# Reading a nanobody interface on ribosomal protein bL21

Our target is bL21, a protein of the large ribosomal subunit, here from the Terrabacteria group. The site we will look at combines strands with neighboring loops, and mixes hydrophobic side chains with charged ones.

Target sequence: MYAVVRSGTRSYRVEEGATITVDRRAGDAGETVILDQVLLFADGVRVRAGTPFVTDAIVTAQIVGHGRGPKIRVFKYKNKTRSRKTRGHRQDETTLRITKIEA

Starting nanobody: EVQVVESGGGLVQPGGSLRLSCAASGFPFGDIESIVGWYRQAPGNQHERVAIIKGDGSTYYPDSVKGRFTISRDNAKNTGYLQMNSLKSEDTAVYYCATGYKADSEWYLLYWGQGTQVTVSS

This is the structural model for those sequences.
């Protein structure tokens, strides 16, 4: 059983127990998030595609935490003065754990 | 500060009915895109969703309660409700109200009450 959900501008194929990483979302770790923009739901027998959403489908997730994407490593010669600009390339992220998929 | 308080739990015989209430303060249901949910937990189990109502009035139920439970809300009273009919012993649990809002195209359940006990027993 899986679903395809939209979160922000991106879509994610999810199963119960999986984790996904999305652009930074509101909320704190441990909070429950409902993703109701379900584009597709597959129960192992049938695949149901939405127009655009499968309106009786709902995906529940829990916020695991927030973080930032990978940094580009920069070598420094100076003592504790700031690094050059490469760290500005990382993105804020939120990790969600999919706890339930229902239709 | 936001508070959520459940009420209306108790002991009822199988086949009976109860109506749970979820009073929220500090969080106006009518002024934002709000969501209300009811969850339950029996001893030794994880939380189970029993009903959700979104700001547009759309509702969601698992098959275990569909047709027997009805969620509703009264935005003027800042109160959610769960009407539980045809109760079974399997419905015995602590029932929790959760409320929150829509942000970033998702719904966040941020505020949880302490729960109300529902016991269905002969």
């Amino acid at each position: 059983m899986y679903a395809v959900v939209r979160s922000g501008t991106r879509s994610y194929r999810v199963e119960e127990g999986a984790t996904i990483t999305v652009d930074r979302r509101a909320g704190d770790a441990g909070e429950t998030v409902i993703l109701d923009q379900v584009l597709l739901f597959a129960d192992g027998v049938r695949v149901r595609a939405g127009t655009p959403f499968v309106t009786d489908a709902i995906v529940t997730a829990q916020i695991v935490g927030h973080g930032r994407g990978p940094k580009i490593r920069v070598f420094k010669y100076k003592n504790k003065t700031r690094s050059r600009k490469t760290r500005g390339h990382r993105q804020d992220e939120t990790t969600l754990r999919i706890t339930k998929i229902e239709a | 500060e936001v508070q959520v308080v459940e009420s209306g739990g108790g002991l009822v015989q199988p086949g009976g009915s109860l109506r749970l209430s979820c009073a929220a303060s500090g969080f106006p249901f009518g002024d934002i895109e709000s969501i209300v949910g009811w969850y339950r937990q029996a001893p030794g189990n994880q939380h189970e969703r029993v009903a959700i109502i979104k700001g547009d009035g759309s509702t969601y139920y698992p098959d275990s309660v569909k047709g027997r439970f009805t969620i509703s809300r009264d935005n003027a009273k800042n109160t959610g409700y769960l009407q539980m009919n045809s109760l079974k012993s399997e419905d015995t649990a602590v029932y929790y109200c959760a409320t929150g809002y829509k942000a970033d195209s998702e719904w966040y359940l941020l505020y949880w009450g302490q729960g109300t006990q529902v016991t269905v027993s002969s």

Numbering runs sequentially along each chain, without an antibody scheme. Every structure and outcome here is computed, from predicted complexes assessed at their interface, and none is measured.

At the start, the binder's CDR3 pairs its backbone with the target strand carrying Thr32 and Ile34, while CDR2 reaches target Asp36, Asp56 and Ile58. Each trial modifies the running best and is compared with it.

## 1. K54D

We begin in CDR2, where binder Lys54 forms a salt bridge with target Asp36. With aspartate there, the design scores below the start. No reliable binding pose emerges, but the likely problem is that an attraction gives way to two neighboring negative charges.

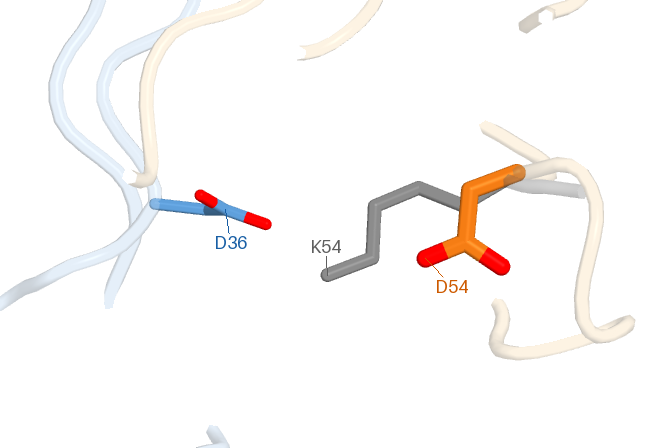
K54D laid onto the earlier pose beside target Asp36, with the old side chain gray, the new one orange and the target blue. Each close-up shows one of several predicted models, with close polar atoms joined by dashes; some don't hold up in repeat predictions, and the text doesn't count them.

## 2. S105D

In CDR3, binder Ser105 only grazes target Asp36 and Gln37. Aspartate makes a poorer predicted binder. The variant cannot be placed with confidence, so we can only suspect that an acid is unwelcome near Asp36.

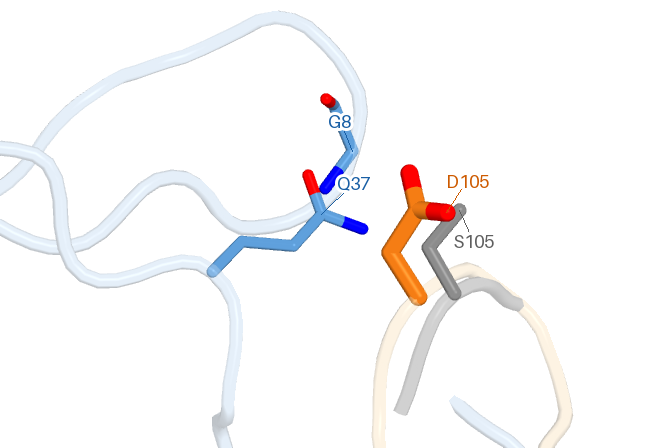
S105D laid onto the earlier pose, near target Gly8 and Gln37.

## 3. L109I

Binder Leu109 shares a backbone hydrogen bond with target Thr32 and rests against Thr32 and Ile34. Its isomer, isoleucine, is predicted to destabilize the complex. The pose is uncertain, but since both residues are hydrophobic, side-chain shape probably matters.

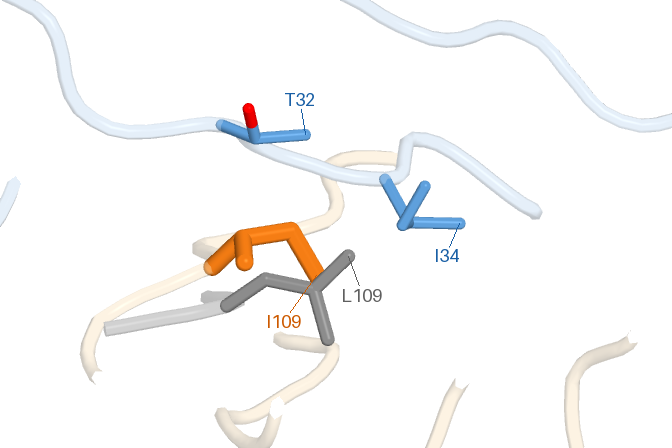
L109I overlaid on the earlier pose, with target Thr32 and Ile34.

## 4. E106Q

Binder Glu106 forms a salt bridge with target Arg25, hydrogen-bonds to Ser7 and touches Val33 and Leu35. Glutamine scores below the running best. We have no dependable pose, but this substitution keeps the size and removes the charge, which points to the salt bridge.

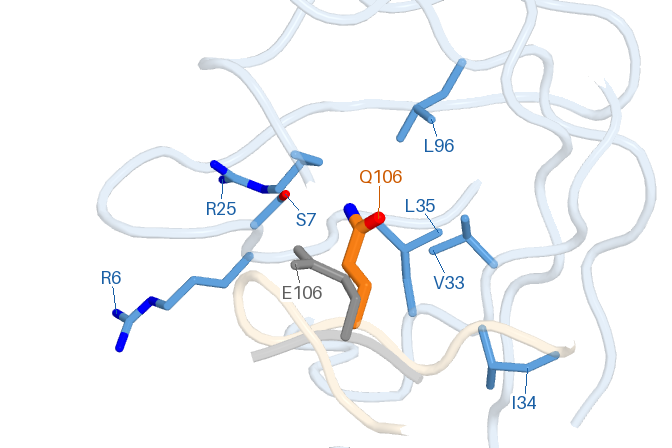
E106Q overlaid on the earlier pose, among target Ser7, Arg25, Val33 and Leu35.

## 5. D104Y

Binder Asp104 lies against target Arg25 and hydrogen-bonds to the backbone of Ala26. With tyrosine, the modelled interface improves greatly, and we carry D104Y forward.

Tyr104 gives up the hydrogen bond and packs against both residues. Nearby, binder Ser105 gains a hydrogen bond to the backbone of target Gly8, and binder Glu106 adds packing against Arg25. A broad ring plausibly covers this loop better and helps seat its neighbors.

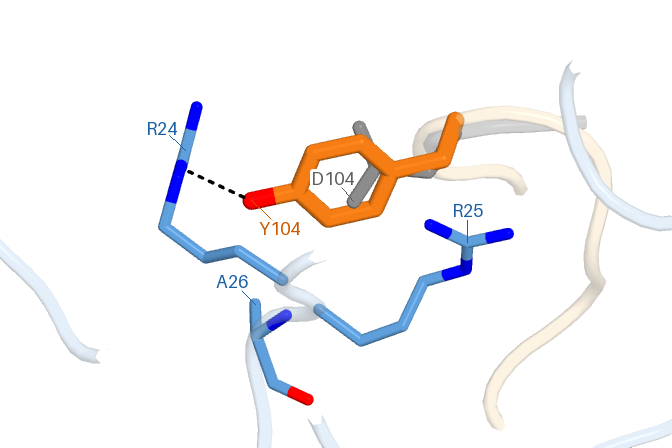
D104Y beside target Arg25 and Ala26.

## 6. S105D

We revisit aspartate, now that binder Ser105 bonds to the backbone of target Gly8. The variant scores below the running best. Asp105 touches target Gln37 but lacks that bond, perhaps because a carboxylate cannot donate a hydrogen bond as a hydroxyl can.

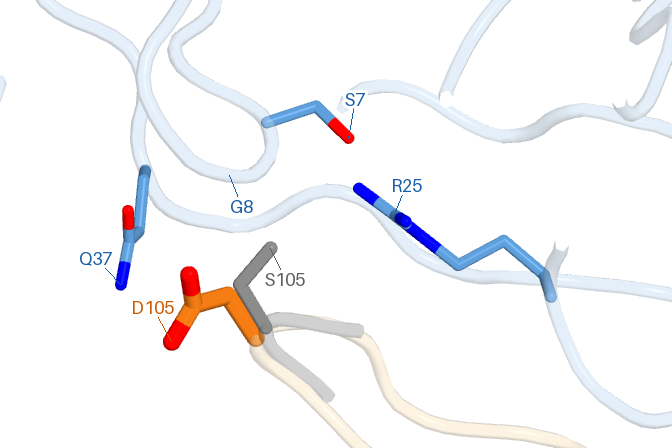
S105D near target Gly8 and Gln37.

## 7. W107V

Binder Trp107 pairs its backbone with target Ile34, contacts Ile34 and Asp36, and hydrogen-bonds to Asp36. Valine gives a far poorer predicted binder. No convincing pose remains; presumably this short side chain can replace neither the indole's surface nor its hydrogen-bond donor.

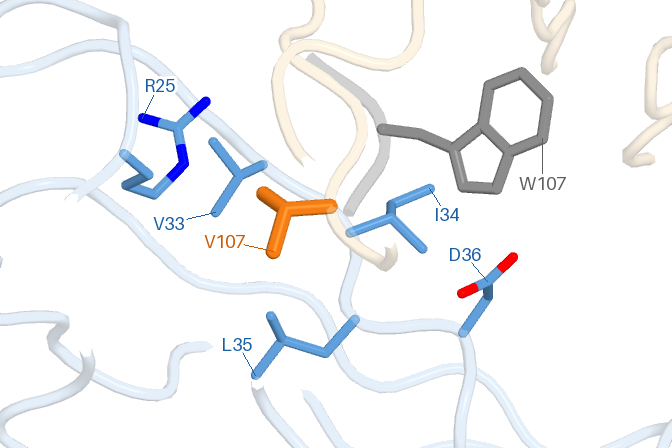
W107V near target Ile34 and Asp36.

## 8. Y60W/W107Y

Now two aromatics trade places: binder Tyr60, lying against target Asp56 and Ile58, and binder Trp107, over target Ile34 and Asp36. The modelled interface deteriorates.

Trp60 adds a hydrogen bond to the Asp56 backbone and reaches target Glu102. Tyr107 keeps the backbone pairing but loses the Ile34 packing and the Asp36 hydrogen bond. Those losses may outweigh the gains, though this trial alone cannot separate the substitutions.

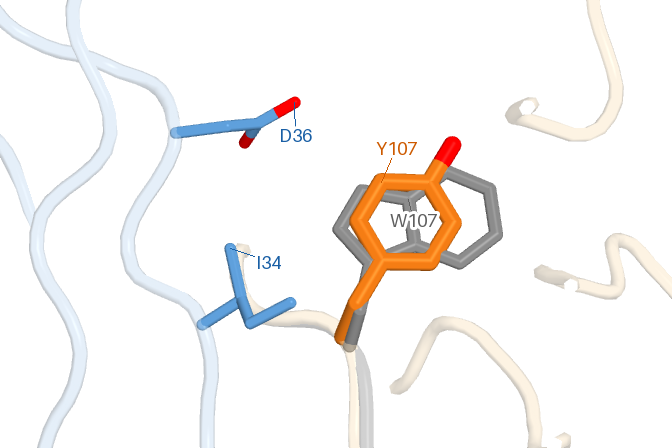
W107Y with target Ile34 and Asp36.

## 9. L109Q

Back at binder Leu109, which covers target Thr32 and Ile34, we try glutamine. It scores far below the running best. The pose shifts, and Gln109 hydrogen-bonds to target Glu31 instead of pairing with Thr32, while binder Ile52 loses its contact with Ile34. A polar amide seems ill suited to holding this strand.

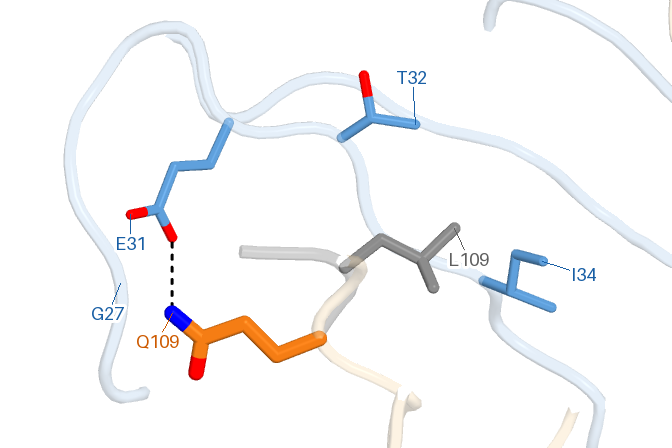
L109Q near target Glu31, Thr32 and Ile34.

## 10. Y60Q/S105G

Binder Tyr60 touches target Asp56 and Ile58, and binder Ser105 bonds to target Gly8. Replacing them with glutamine and glycine is predicted to destabilize the complex severely. Lost ring packing or a floppier CDR3 could be responsible, but there is no trustworthy pose, and neither substitution is isolated.

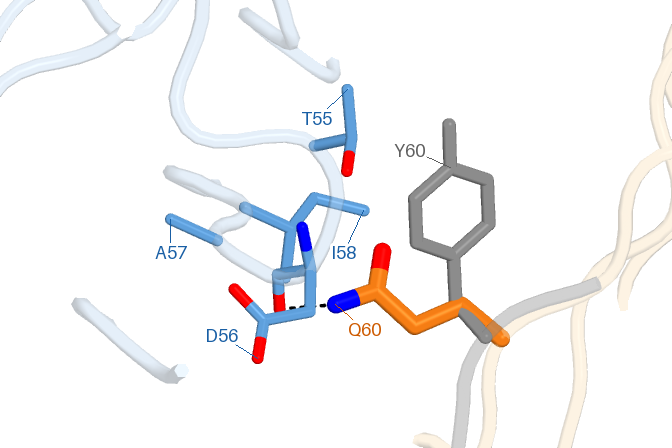
Y60Q near target Asp56 and Ile58.

## 11. Y104N

Binder Tyr104 lies over target Arg25 and Ala26. With asparagine, the modelled interface deteriorates sharply, and the pose becomes uncertain. Both aspartate and its neutral counterpart trail tyrosine, so the advantage probably comes from the ring more than from removing a charge.

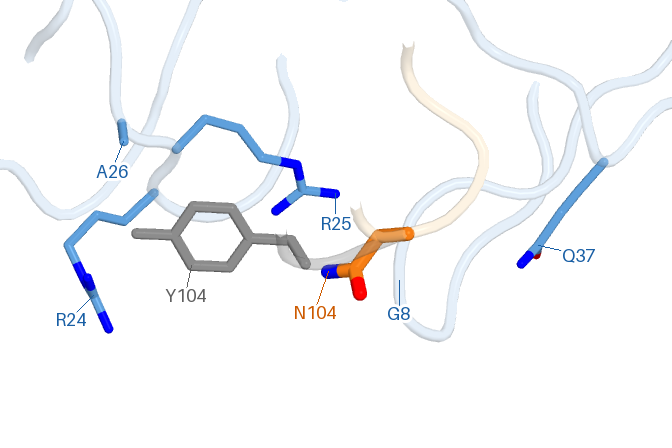
Y104N laid onto the earlier pose, near target Gly8, Arg25 and Ala26.

## 12. L109Y

What about a ring in place of binder Leu109, against target Thr32 and Ile34? Tyrosine makes a much poorer predicted binder. The nanobody shifts, and Tyr109 leaves the Thr32 backbone pairing for target Ala26 and Val33. Binder Ser105 also loses its bond to target Gly8. Together with isoleucine and glutamine, this suggests a spot fitted to leucine's shape and hydrophobicity.

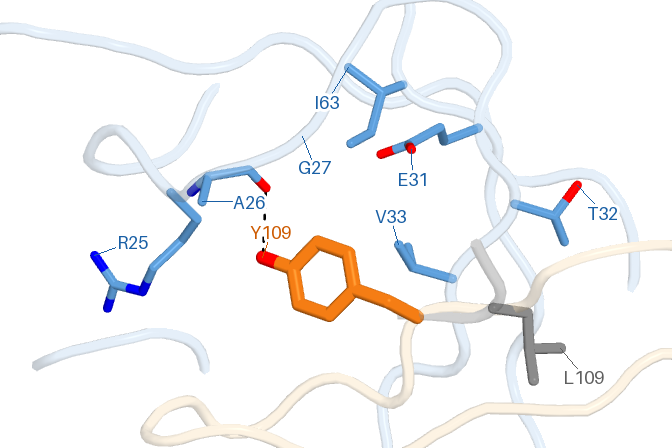
L109Y near target Ala26, Thr32 and Val33.

## 13. L110K

Next door, binder Leu110 leans on target Glu31. Lysine scores far above the running best, so we keep L110K alongside D104Y.

Lys110 retains that contact and forms salt bridges with target Asp28 and Glu31, while binder Tyr104 gains contact with target Gly8. The likely explanation is charge complementarity: a long, positive side chain can engage two acids that leucine leaves unpaired.

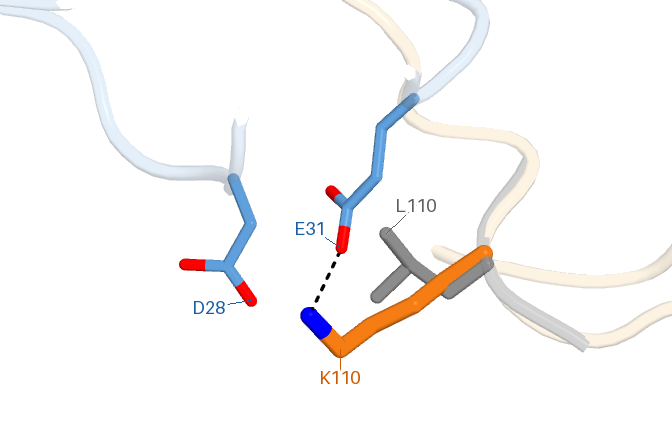
L110K with target Asp28 and Glu31.

## 14. Y60N/S105T

Again we change binder Tyr60, on target Asp56 and Ile58, together with binder Ser105, bonded to target Gly8. Asparagine and threonine are predicted to stabilize the complex, and both join the running best.

Asn60 hydrogen-bonds to the Asp56 backbone and still touches Ile58. Thr105 keeps the Gly8 bond and adds packing against Gly8 and target Gln37, although binder Trp107 loses its packing against target Ile34. The new hydrogen bond, the extra methyl group or both could explain the gain.

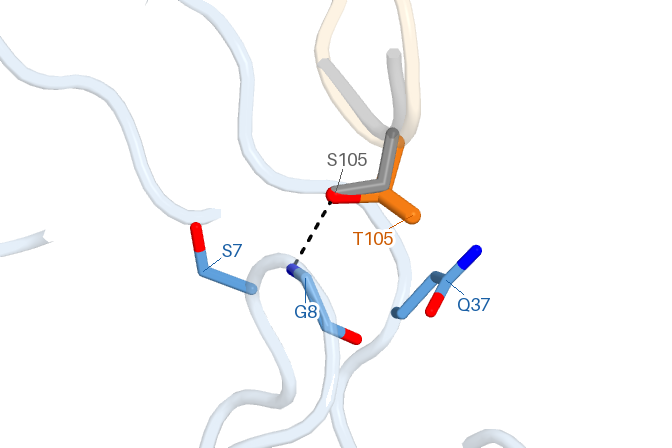
S105T beside target Ser7, Gly8 and Gln37.

## 15. Y108F/K110Y

Binder Tyr108 sits against target Ala26, Gly27, Val33 and Ile63, while binder Lys110 bridges target Asp28 and Glu31. With phenylalanine and tyrosine, the design is a poorer predicted binder. Phe108 keeps Val33 and Ile63, and Tyr110 touches Glu31, but both salt bridges disappear. Their loss is the likelier cause, though the missing hydroxyl at 108 may contribute.

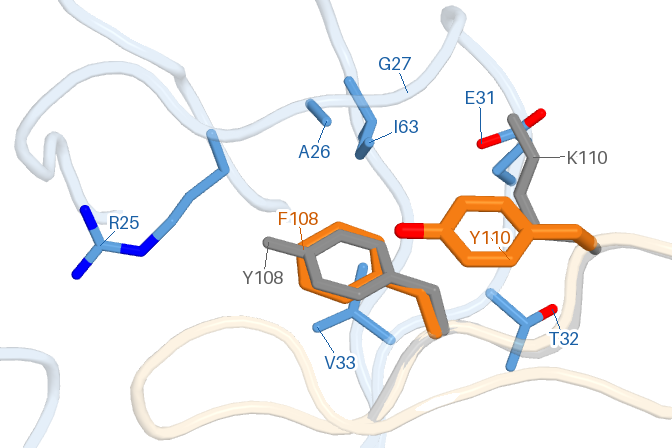
Y108F/K110Y near target Arg25, Glu31, Val33 and Ile63.

## 16. N60W

Binder Asn60 bonds to the backbone of target Asp56 and touches Ile58. Tryptophan scores about level with the running best, so asparagine stays. Trp60 preserves both interactions and adds packing against target Asp56 and Glu102; the contacts do not explain why this brings no gain. The tolerance does hint that W107Y was the costly substitution in trial 8.

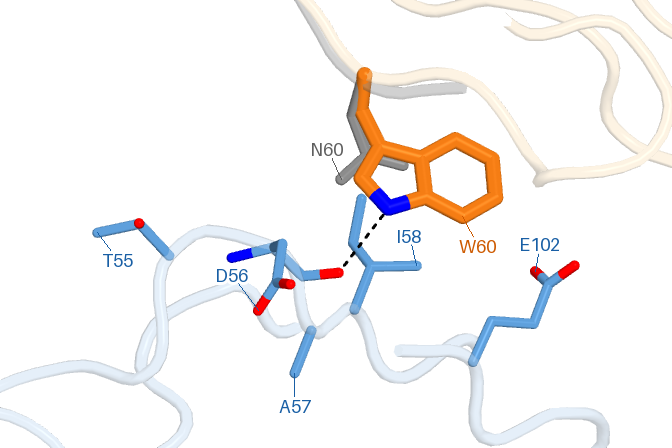
N60W with target Asp56, Ile58 and Glu102.

## 17. Y108E/K110Y

Here glutamate replaces binder Tyr108, which contacts target Ala26, Gly27, Val33 and Ile63, and tyrosine replaces binder Lys110, the partner of target Asp28 and Glu31. The modelled interface deteriorates greatly.

Glu108 bonds to the Gly27 backbone but sits near the like charge of Glu31, and Tyr110 hardly reaches the target. Repulsion and lost packing probably compound the loss of the salt bridges.

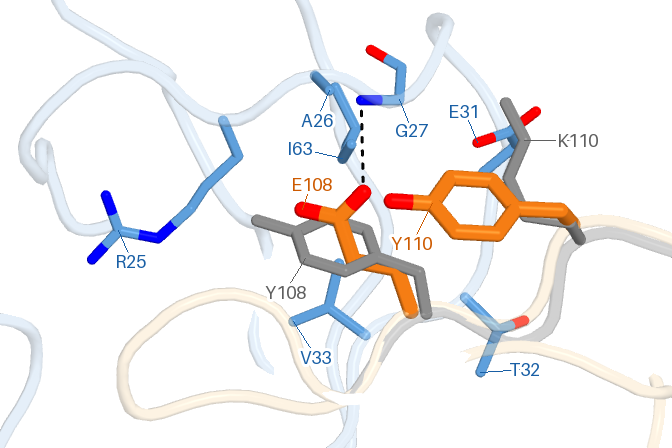
Y108E/K110Y near target Ala26, Gly27 and Glu31.

## 18. T105N/W107Q

Binder Thr105 contacts target Gly8 and Gln37, while binder Trp107 hydrogen-bonds to target Asp36 and the Ile34 backbone. Putting amides at both positions is predicted to destabilize the complex strongly.

Asn105 bonds to Gln37 through its own backbone and loses Gly8. Gln107 pairs with and touches Ile34 but loses Asp36. Either missing hydrogen bond may matter, and we cannot divide the cost between them.

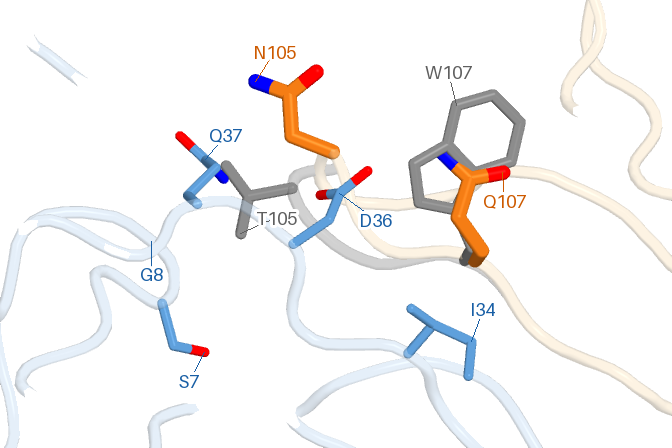
T105N/W107Q among target Gly8, Ile34, Asp36 and Gln37.

## What this target wants

The best design overall comes from trial 14 and carries Y60N/D104Y/S105T/L110K. It scores far above the start, and its interface is predicted with confidence.

Final sequence: EVQVVESGGGLVQPGGSLRLSCAASGFPFGDIESIVGWYRQAPGNQHERVAIIKGDGSTNYPDSVKGRFTISRDNAKNTGYLQMNSLKSEDTAVYYCATGYKAYTEWYLKYWGQGTQVTVSS

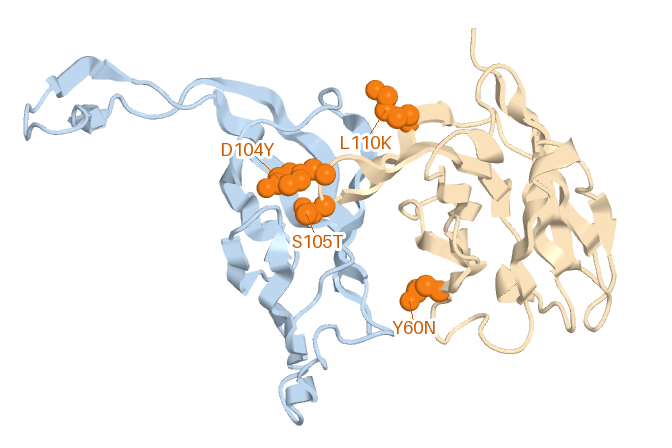
The final complex, with the target pale blue, the binder pale orange and side chains that differ from the start as orange spheres.

So what do the predictions favor? At the center is a CDR3 whose backbone pairs with target Thr32 and Ile34, using leucine at binder position 109 and tryptophan at 107, which also bonds to target Asp36. Beside them, tyrosines at binder 104 and 108 cover the target loop from Arg25 to Gly27.

Around that core, the predictions favor matched charges: binder Lys54 with target Asp36, binder Glu106 with target Arg25, and binder Lys110 with target Asp28 and Glu31. Binder Arg49 also pairs with target Glu102, though no trial tests it. A small hydroxyl-bearing residue appears to suit binder 105, while position 60 accepts asparagine or tryptophan, each bonding to the backbone of target Asp56.

By the same predictions, we should avoid acids near the target's acidic residues, neutralizing binder Glu106, shrinking the rings at 104 and 107, and reshaping Leu109, even to isoleucine.